Side-chain swaps in a minibinder against a Corynebacterium vitaeruminis protein

The target is the bacterial transcription activator effector binding domain-containing protein of Corynebacterium vitaeruminis, or possibly one domain of it.

Target sequence: MNVSVASHPSFHVLGRSRKLAAEDFGVFSAVVREELARLLASAGHEVSEFRTVYFGAPGRSLEVAVTVVVDALLSDAKAIVDADPEHAPELTEFPAKRVWRAEWSGPREEIGDAWQRFGEAVLAAGGSLGQLAWEDEAQGPAAETRSVTMFWAEA

Starting binder sequence: SSEERYVEVLQLLKEAFADDIIITREEFEEMIKDLPEADQEKLRELFEMVQRQVRRRRRRRAR

Predicted structure:
């Protein structure tokens, strides 16, 4: 797996986080993605990409956030939250970080293995792995093959 | 409105997933019957995913 290092800017996301069993992630992600797409469409924004943020090392349980990056629409995202603060998704800022980056395409069931290979490649290149990672996936029809950009923040 | 109903159903599916609640097909279809057909199809897809996983989790606990 080809890995590179880059400076990643800070970003704001609108999304929902949860600690869950890995087997539950697919359903959680599908429901939250639809919710975010509908909320942002009602504000005039068509969602083209989702960012899944992972907190800590992956395992049988995950702590994740399913999100949309809202840097370009921050005032609309704030309005969504303010309209229903008890039930709206959360608006969160992540700081700028030095990251490792990789592109991956493959069968949906192999993405966990792809993340393992990404981590191994970073370590083999002399890098360190921090507590924060994320993947970007374009919104589109469901497909057996997925394409994602993976980021892993340095320690 | 139609948009408000859609959001309400999504919230219900989210709660059902979180709390292991079974929603019958009949209850679900009544909730969405007045929505546009495309919206009904999307919500059915999510409903089926949610209920399949909820039923799977409940079966494991019953063992």

All structures and outcomes here are predictions from computer-modelled interfaces, not measurements.

The first candidate swaps binder leucine 10 to asparagine and ranks worse than the starting design, which remains the parent sequence. Leu10, in the first helix, rests against target Glu34 and Glu35. With Asn10 the binder docks differently, and the new amide hydrogen-bonds to target Asp24 and the backbone of Glu23. Leucine's nonpolar bulk may help hold the original arrangement.

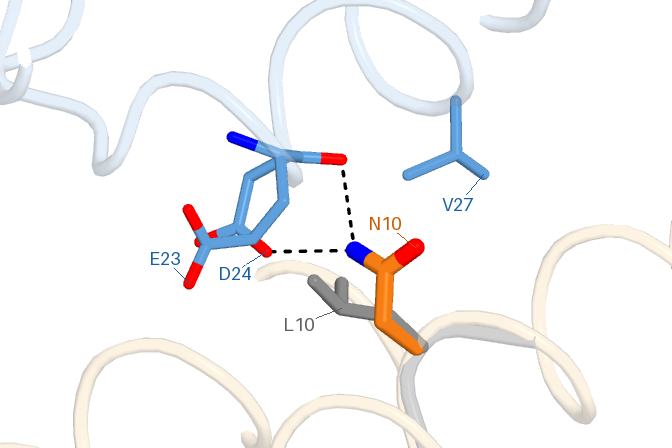
Leucine 10 to asparagine near target Glu23, Asp24 and Val27, with the old binder overlaid on the new pose (old side chain gray, new orange, target residues blue). These views use one predicted model apiece and draw its polar contacts as dashes; the description keeps to bonds found in a majority of the models.

Glutamine 53 to arginine, in the third helix, leaves the ranking about the same and is not kept. Gln53 hydrogen-bonds to target Asp24 and touches Val27. Arg53 retains the valine contact and forms salt bridges with target Glu23 and Asp24, so even well-matched charges bring no clear gain here.

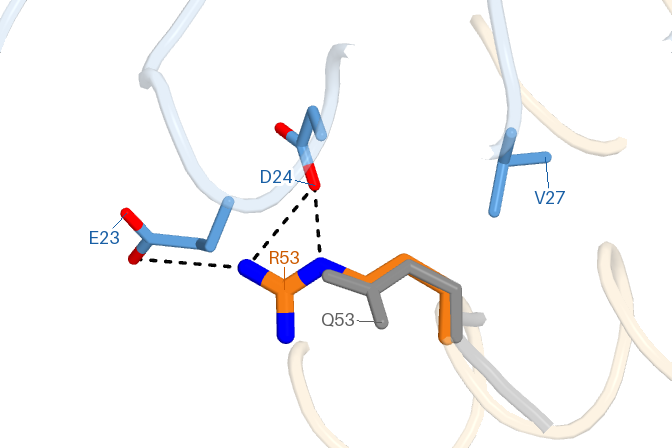
Glutamine 53 to arginine, with target Glu23, Asp24 and Val27.

The next candidate combines aspartate 39 to lysine, valine 50 to leucine and arginine 60 to leucine, and ranks far worse. In the parent sequence, these third-helix residues bridge to target Arg38, touch Val27 and bridge to Glu23, respectively. The variant cannot be placed reliably on the target. Charge reversal beside target Arg38 is a plausible cause, but the swaps are not tested separately.

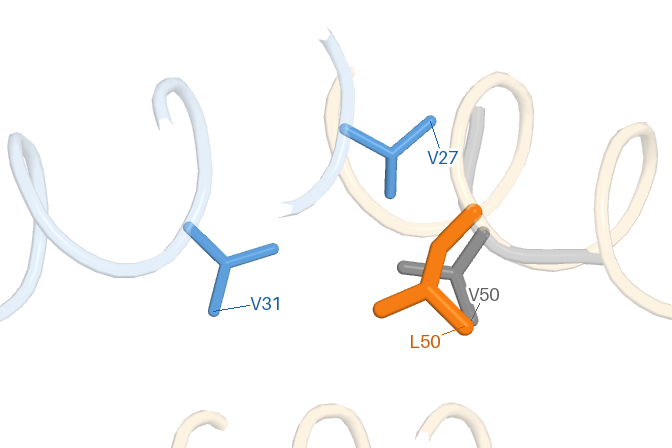
Valine 50 to leucine, overlaid on the parent's pose, with target Val27 and Val31.

Glutamine 11 to arginine, alanine 18 to aspartate and glutamine 53 to arginine together rank better, and all three enter the parent sequence. In the first helix, Gln11 only grazes target Glu35, whereas Arg11 forms salt bridges with target Glu35 and Asp84 and lies against His87, despite the nearby positive charge of Arg16. Binder Asp18 turns alanine's marginal contact with target Arg18 into a salt bridge, and Arg53 again pairs with target Glu23 and Asp24.

Elsewhere, binder Val7 gains contact with target Leu39, while Lys14 loses its bridge to target Glu35 and Leu46 parts from target Val31. Because Arg53 alone changes little, the new charge pairs on the first helix probably contribute, although neither is isolated.

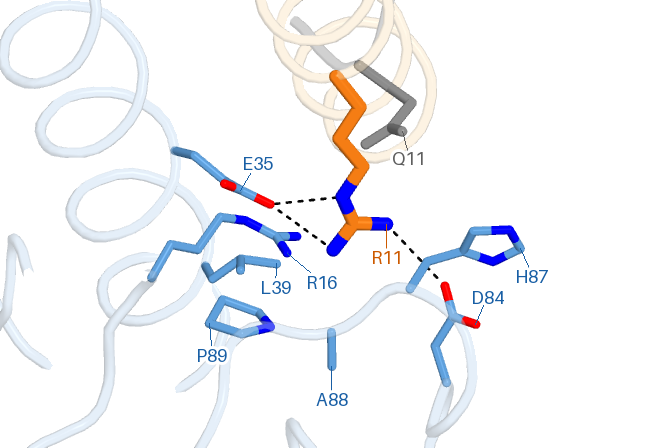
Glutamine 11 to arginine, with target Arg16, Glu35, Leu39, Asp84, His87, Ala88 and Pro89.

A candidate carrying tyrosine 6 to arginine, arginine 11 to glutamine and phenylalanine 17 to leucine ranks far worse. Binder Tyr6 hydrogen-bonds to target Glu34 and lies along Arg38; its replacement loses that bond and sets one positive charge against another. Gln11 keeps only a hydrogen bond to target Glu35, and Leu17 touches target Val27 and Phe28 but no longer Asp24. Binder Asp39 also loses its bridge to target Arg38. Any of these losses could contribute.

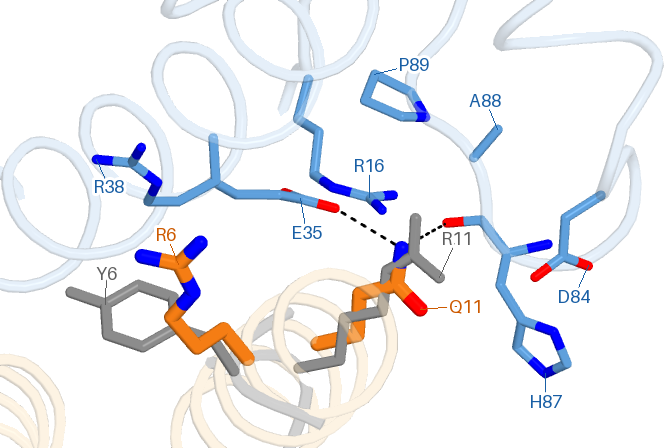
Arginine 11 to glutamine and tyrosine 6 to arginine, with target Arg16, Glu35, Arg38, Asp84, His87, Ala88 and Pro89.

Swapping lysine 42 to arginine in the third helix makes little difference to the ranking, so lysine stays. Both side chains lie against target Glu34, and the salt bridge that arginine adds there brings no evident benefit.

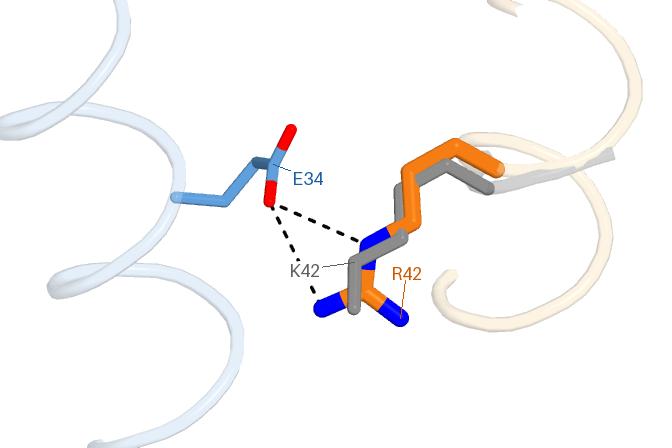
Lysine 42 to arginine, with target Glu34.

With valine 50 to tyrosine, the binder ranks worse. Val50 sits against target Val27, which the tyrosine hardly touches. Binder Phe17 also loses target Phe28, although Leu10 gains target Val31. The large ring probably fits poorly and disturbs the neighbouring nonpolar packing.

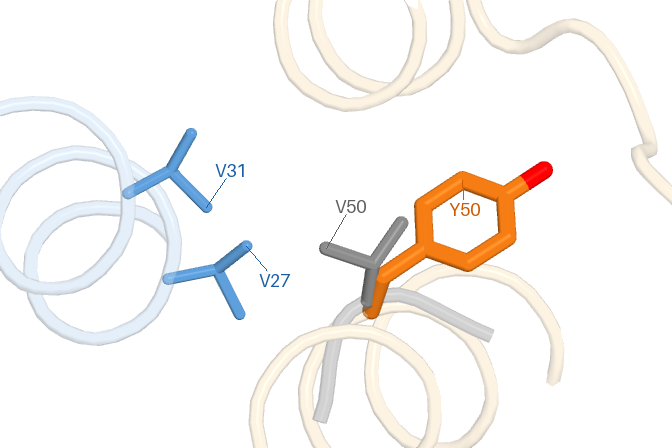
Valine 50 to tyrosine, with target Val27 and Val31.

Glutamate 3 to tyrosine, early in the first helix, ranks worse. Glu3 forms a salt bridge with target Arg38, whereas Tyr3 spreads across target Arg38, Leu39 and Ser42 and hydrogen-bonds to the serine. The charge pair appears to be worth more than the broader contact.

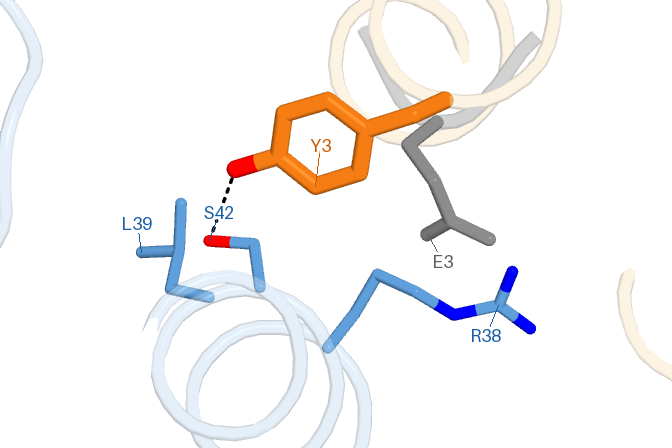
Glutamate 3 to tyrosine, with target Arg38, Leu39 and Ser42.

Arginine 60 to aspartate ranks about level with the parent sequence and is not adopted. The salt bridge to target Glu23 disappears, and Asp60 finds no lasting partner, which suggests that this pairing near the binder's end is dispensable.

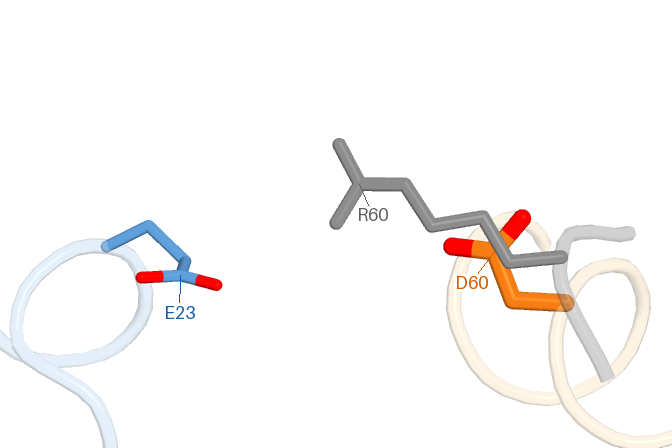
Arginine 60 to aspartate, with target Glu23.

Combining glutamate 3 to tyrosine, phenylalanine 17 to tryptophan and arginine 53 to tyrosine gives a candidate that ranks far worse. No dependable binding geometry emerges, so its contacts are unknown. The swaps remove charges that pair with target Arg38, Glu23 and Asp24, and enlarge the ring facing Val27 and Phe28. Binder Tyr3 is unfavorable alone, and the other bulky groups may compound the loss.

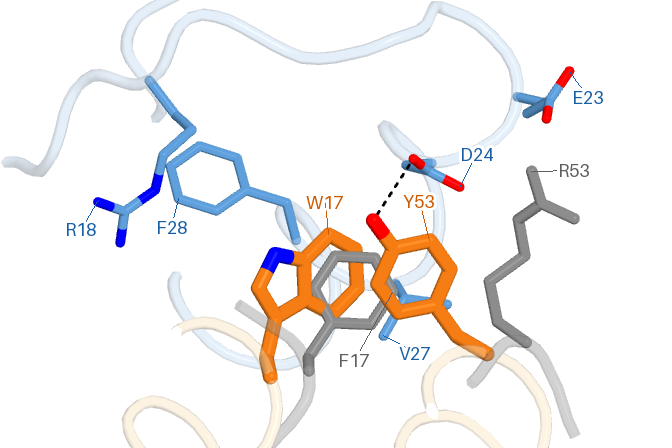
Phenylalanine 17 to tryptophan and arginine 53 to tyrosine, with target Arg18, Glu23, Asp24, Val27 and Phe28.

Lysine 14 to leucine, in the first helix, ranks better and joins the parent sequence. Lys14 holds its positive charge next to target Arg16. Leu14 still touches that arginine but also reaches target Phe28 and Val32, and binder Leu46 regains target Val31. The gain likely reflects both relief of charge repulsion and fuller coverage of the target's nonpolar patch.

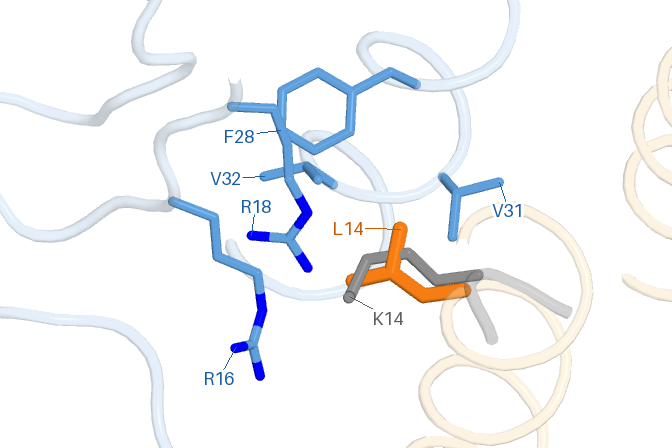
Lysine 14 to leucine, with target Arg16, Arg18, Phe28, Val31 and Val32.

Against this parent sequence, phenylalanine 17 to lysine ranks far worse. Phe17 covers target Asp24, Val27 and Phe28, while Lys17 makes no persistent contact. Binder Leu10 and Leu14 pick up target Val31, and the Leu14 backbone hydrogen-bonds to target Arg18, without making up the loss. Position 17 appears to need a hydrophobic side chain.

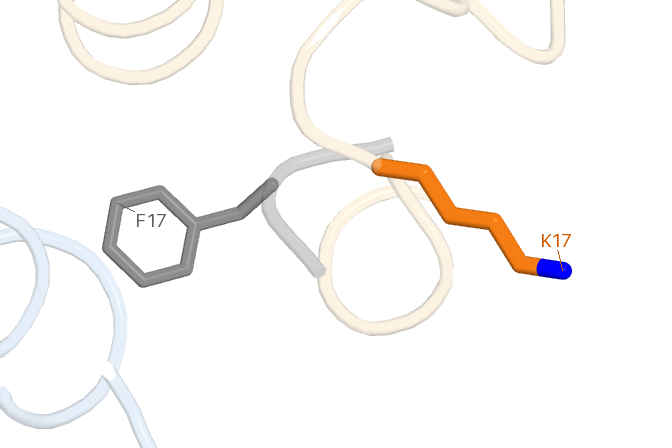
Phenylalanine 17 to lysine, with the old binder overlaid on the new pose and no target residue near enough to draw.

Methionine 31 to lysine, in the second helix, leaves the ranking essentially unchanged and is set aside. Neither residue engages the target steadily, which probably explains why the added charge is tolerated.

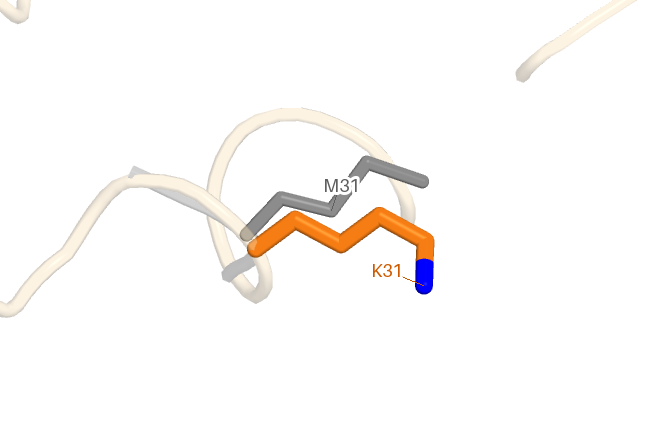
Methionine 31 to lysine, with no target residue near enough to draw.

A candidate with leucine 12 to isoleucine ranks on a par with the parent sequence, which stands. Although it belongs to the binder's first helix, this position makes no sustained target contact with either side chain.

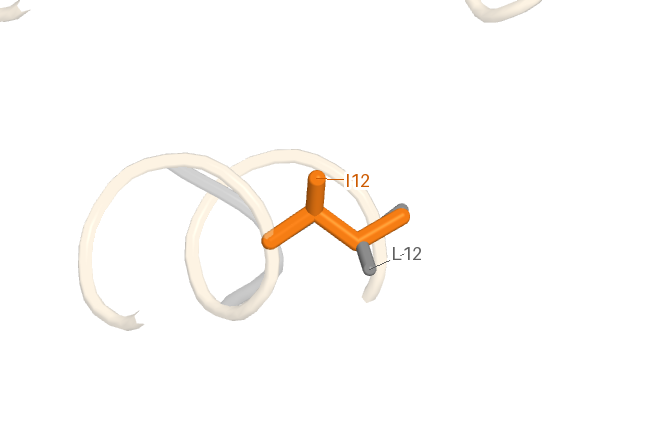
Leucine 12 to isoleucine, with no target residue within drawing range.

Valine 7 to threonine, arginine 53 to lysine and arginine 57 to lysine together rank about the same and are not carried forward. Binder Thr7 only brushes target Glu35 and Leu39, loosening valine's contact with the latter, while Phe17 gains target Leu20. Both lysines preserve salt bridges to target Asp24, and Lys53 trades its bridge to target Glu23 for a hydrogen bond to that residue's backbone. Either basic side chain seems to serve here.

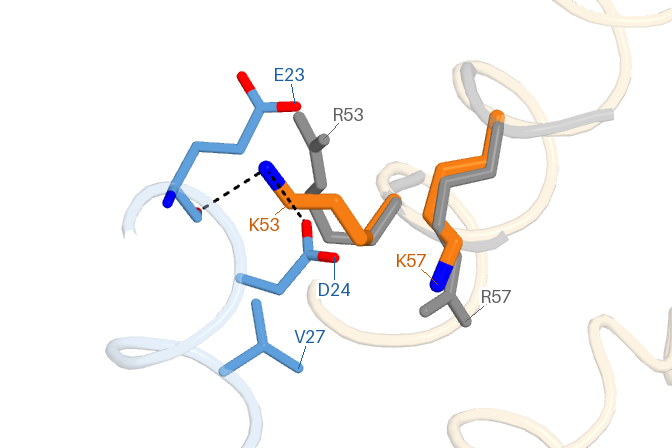
Arginine 53 to lysine and arginine 57 to lysine, with target Glu23, Asp24 and Val27.

With phenylalanine 17 to methionine, methionine 49 to valine and arginine 53 to methionine, the ranking barely moves, and the parent sequence is retained. Binder Met17 keeps target Val27 and Phe28 and exchanges Asp24 for Val31, consistent with a need for hydrophobic rather than strictly aromatic character. The shorter Val49 holds target Val27 but loses Ala30. Met53 rests on target Asp24 and Val27 without salt bridges. Binder Arg56 now pairs with target Glu23 and Asp24, and Leu14 gains target Val31, either of which may compensate.

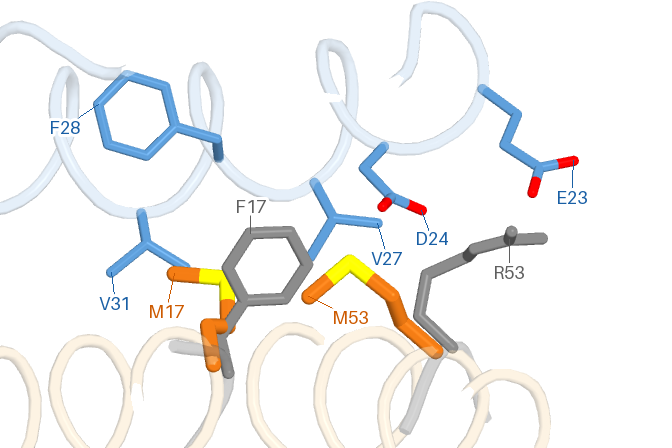
Arginine 53 to methionine and phenylalanine 17 to methionine, with target Glu23, Asp24, Val27, Phe28 and Val31.

The best design carries glutamine 11 to arginine, lysine 14 to leucine, alanine 18 to aspartate and glutamine 53 to arginine. It ranks far better than the start, and its interface is predicted with confidence.

Final binder sequence: SSEERYVEVLRLLLEAFDDDIIITREEFEEMIKDLPEADQEKLRELFEMVQRRVRRRRRRRAR

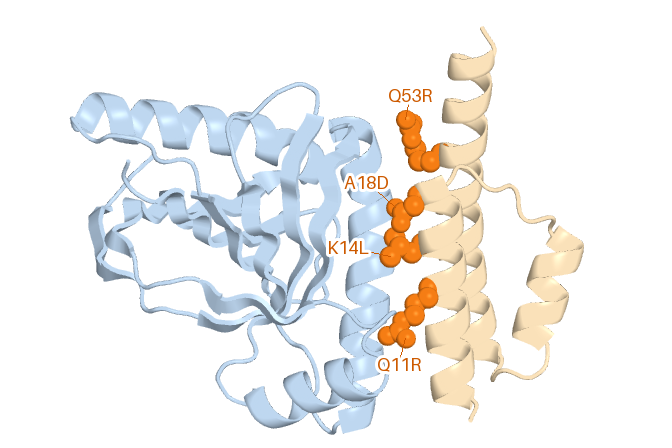
The whole final complex, with the target pale blue, the binder pale orange and the side chains that differ from the start as orange spheres.

The predictions favor a binder whose first and third helices cover target Val27, Phe28, Ala30, Val31 and Val32 with nonpolar side chains. This means leucine at binder position 14 and phenylalanine at 17 (or possibly methionine), supported by Leu46, Met49 and a compact Val50. Binder Tyr6 and Leu10 extend the packing toward target Glu34.

Around this core, the favored design matches charges: acidic residues at binder positions 3 and 39 face target Arg38, Asp18 faces target Arg18, and Arg11 reaches target Glu35 and Asp84. Basic residues near the binder's end suit target Glu23 and Asp24, though their identity and placement appear flexible. The predictions argue against lysine at binder position 14 or 17, asparagine at 10, tyrosine at 3 or 50 and, less certainly, positive charges beside target Arg38.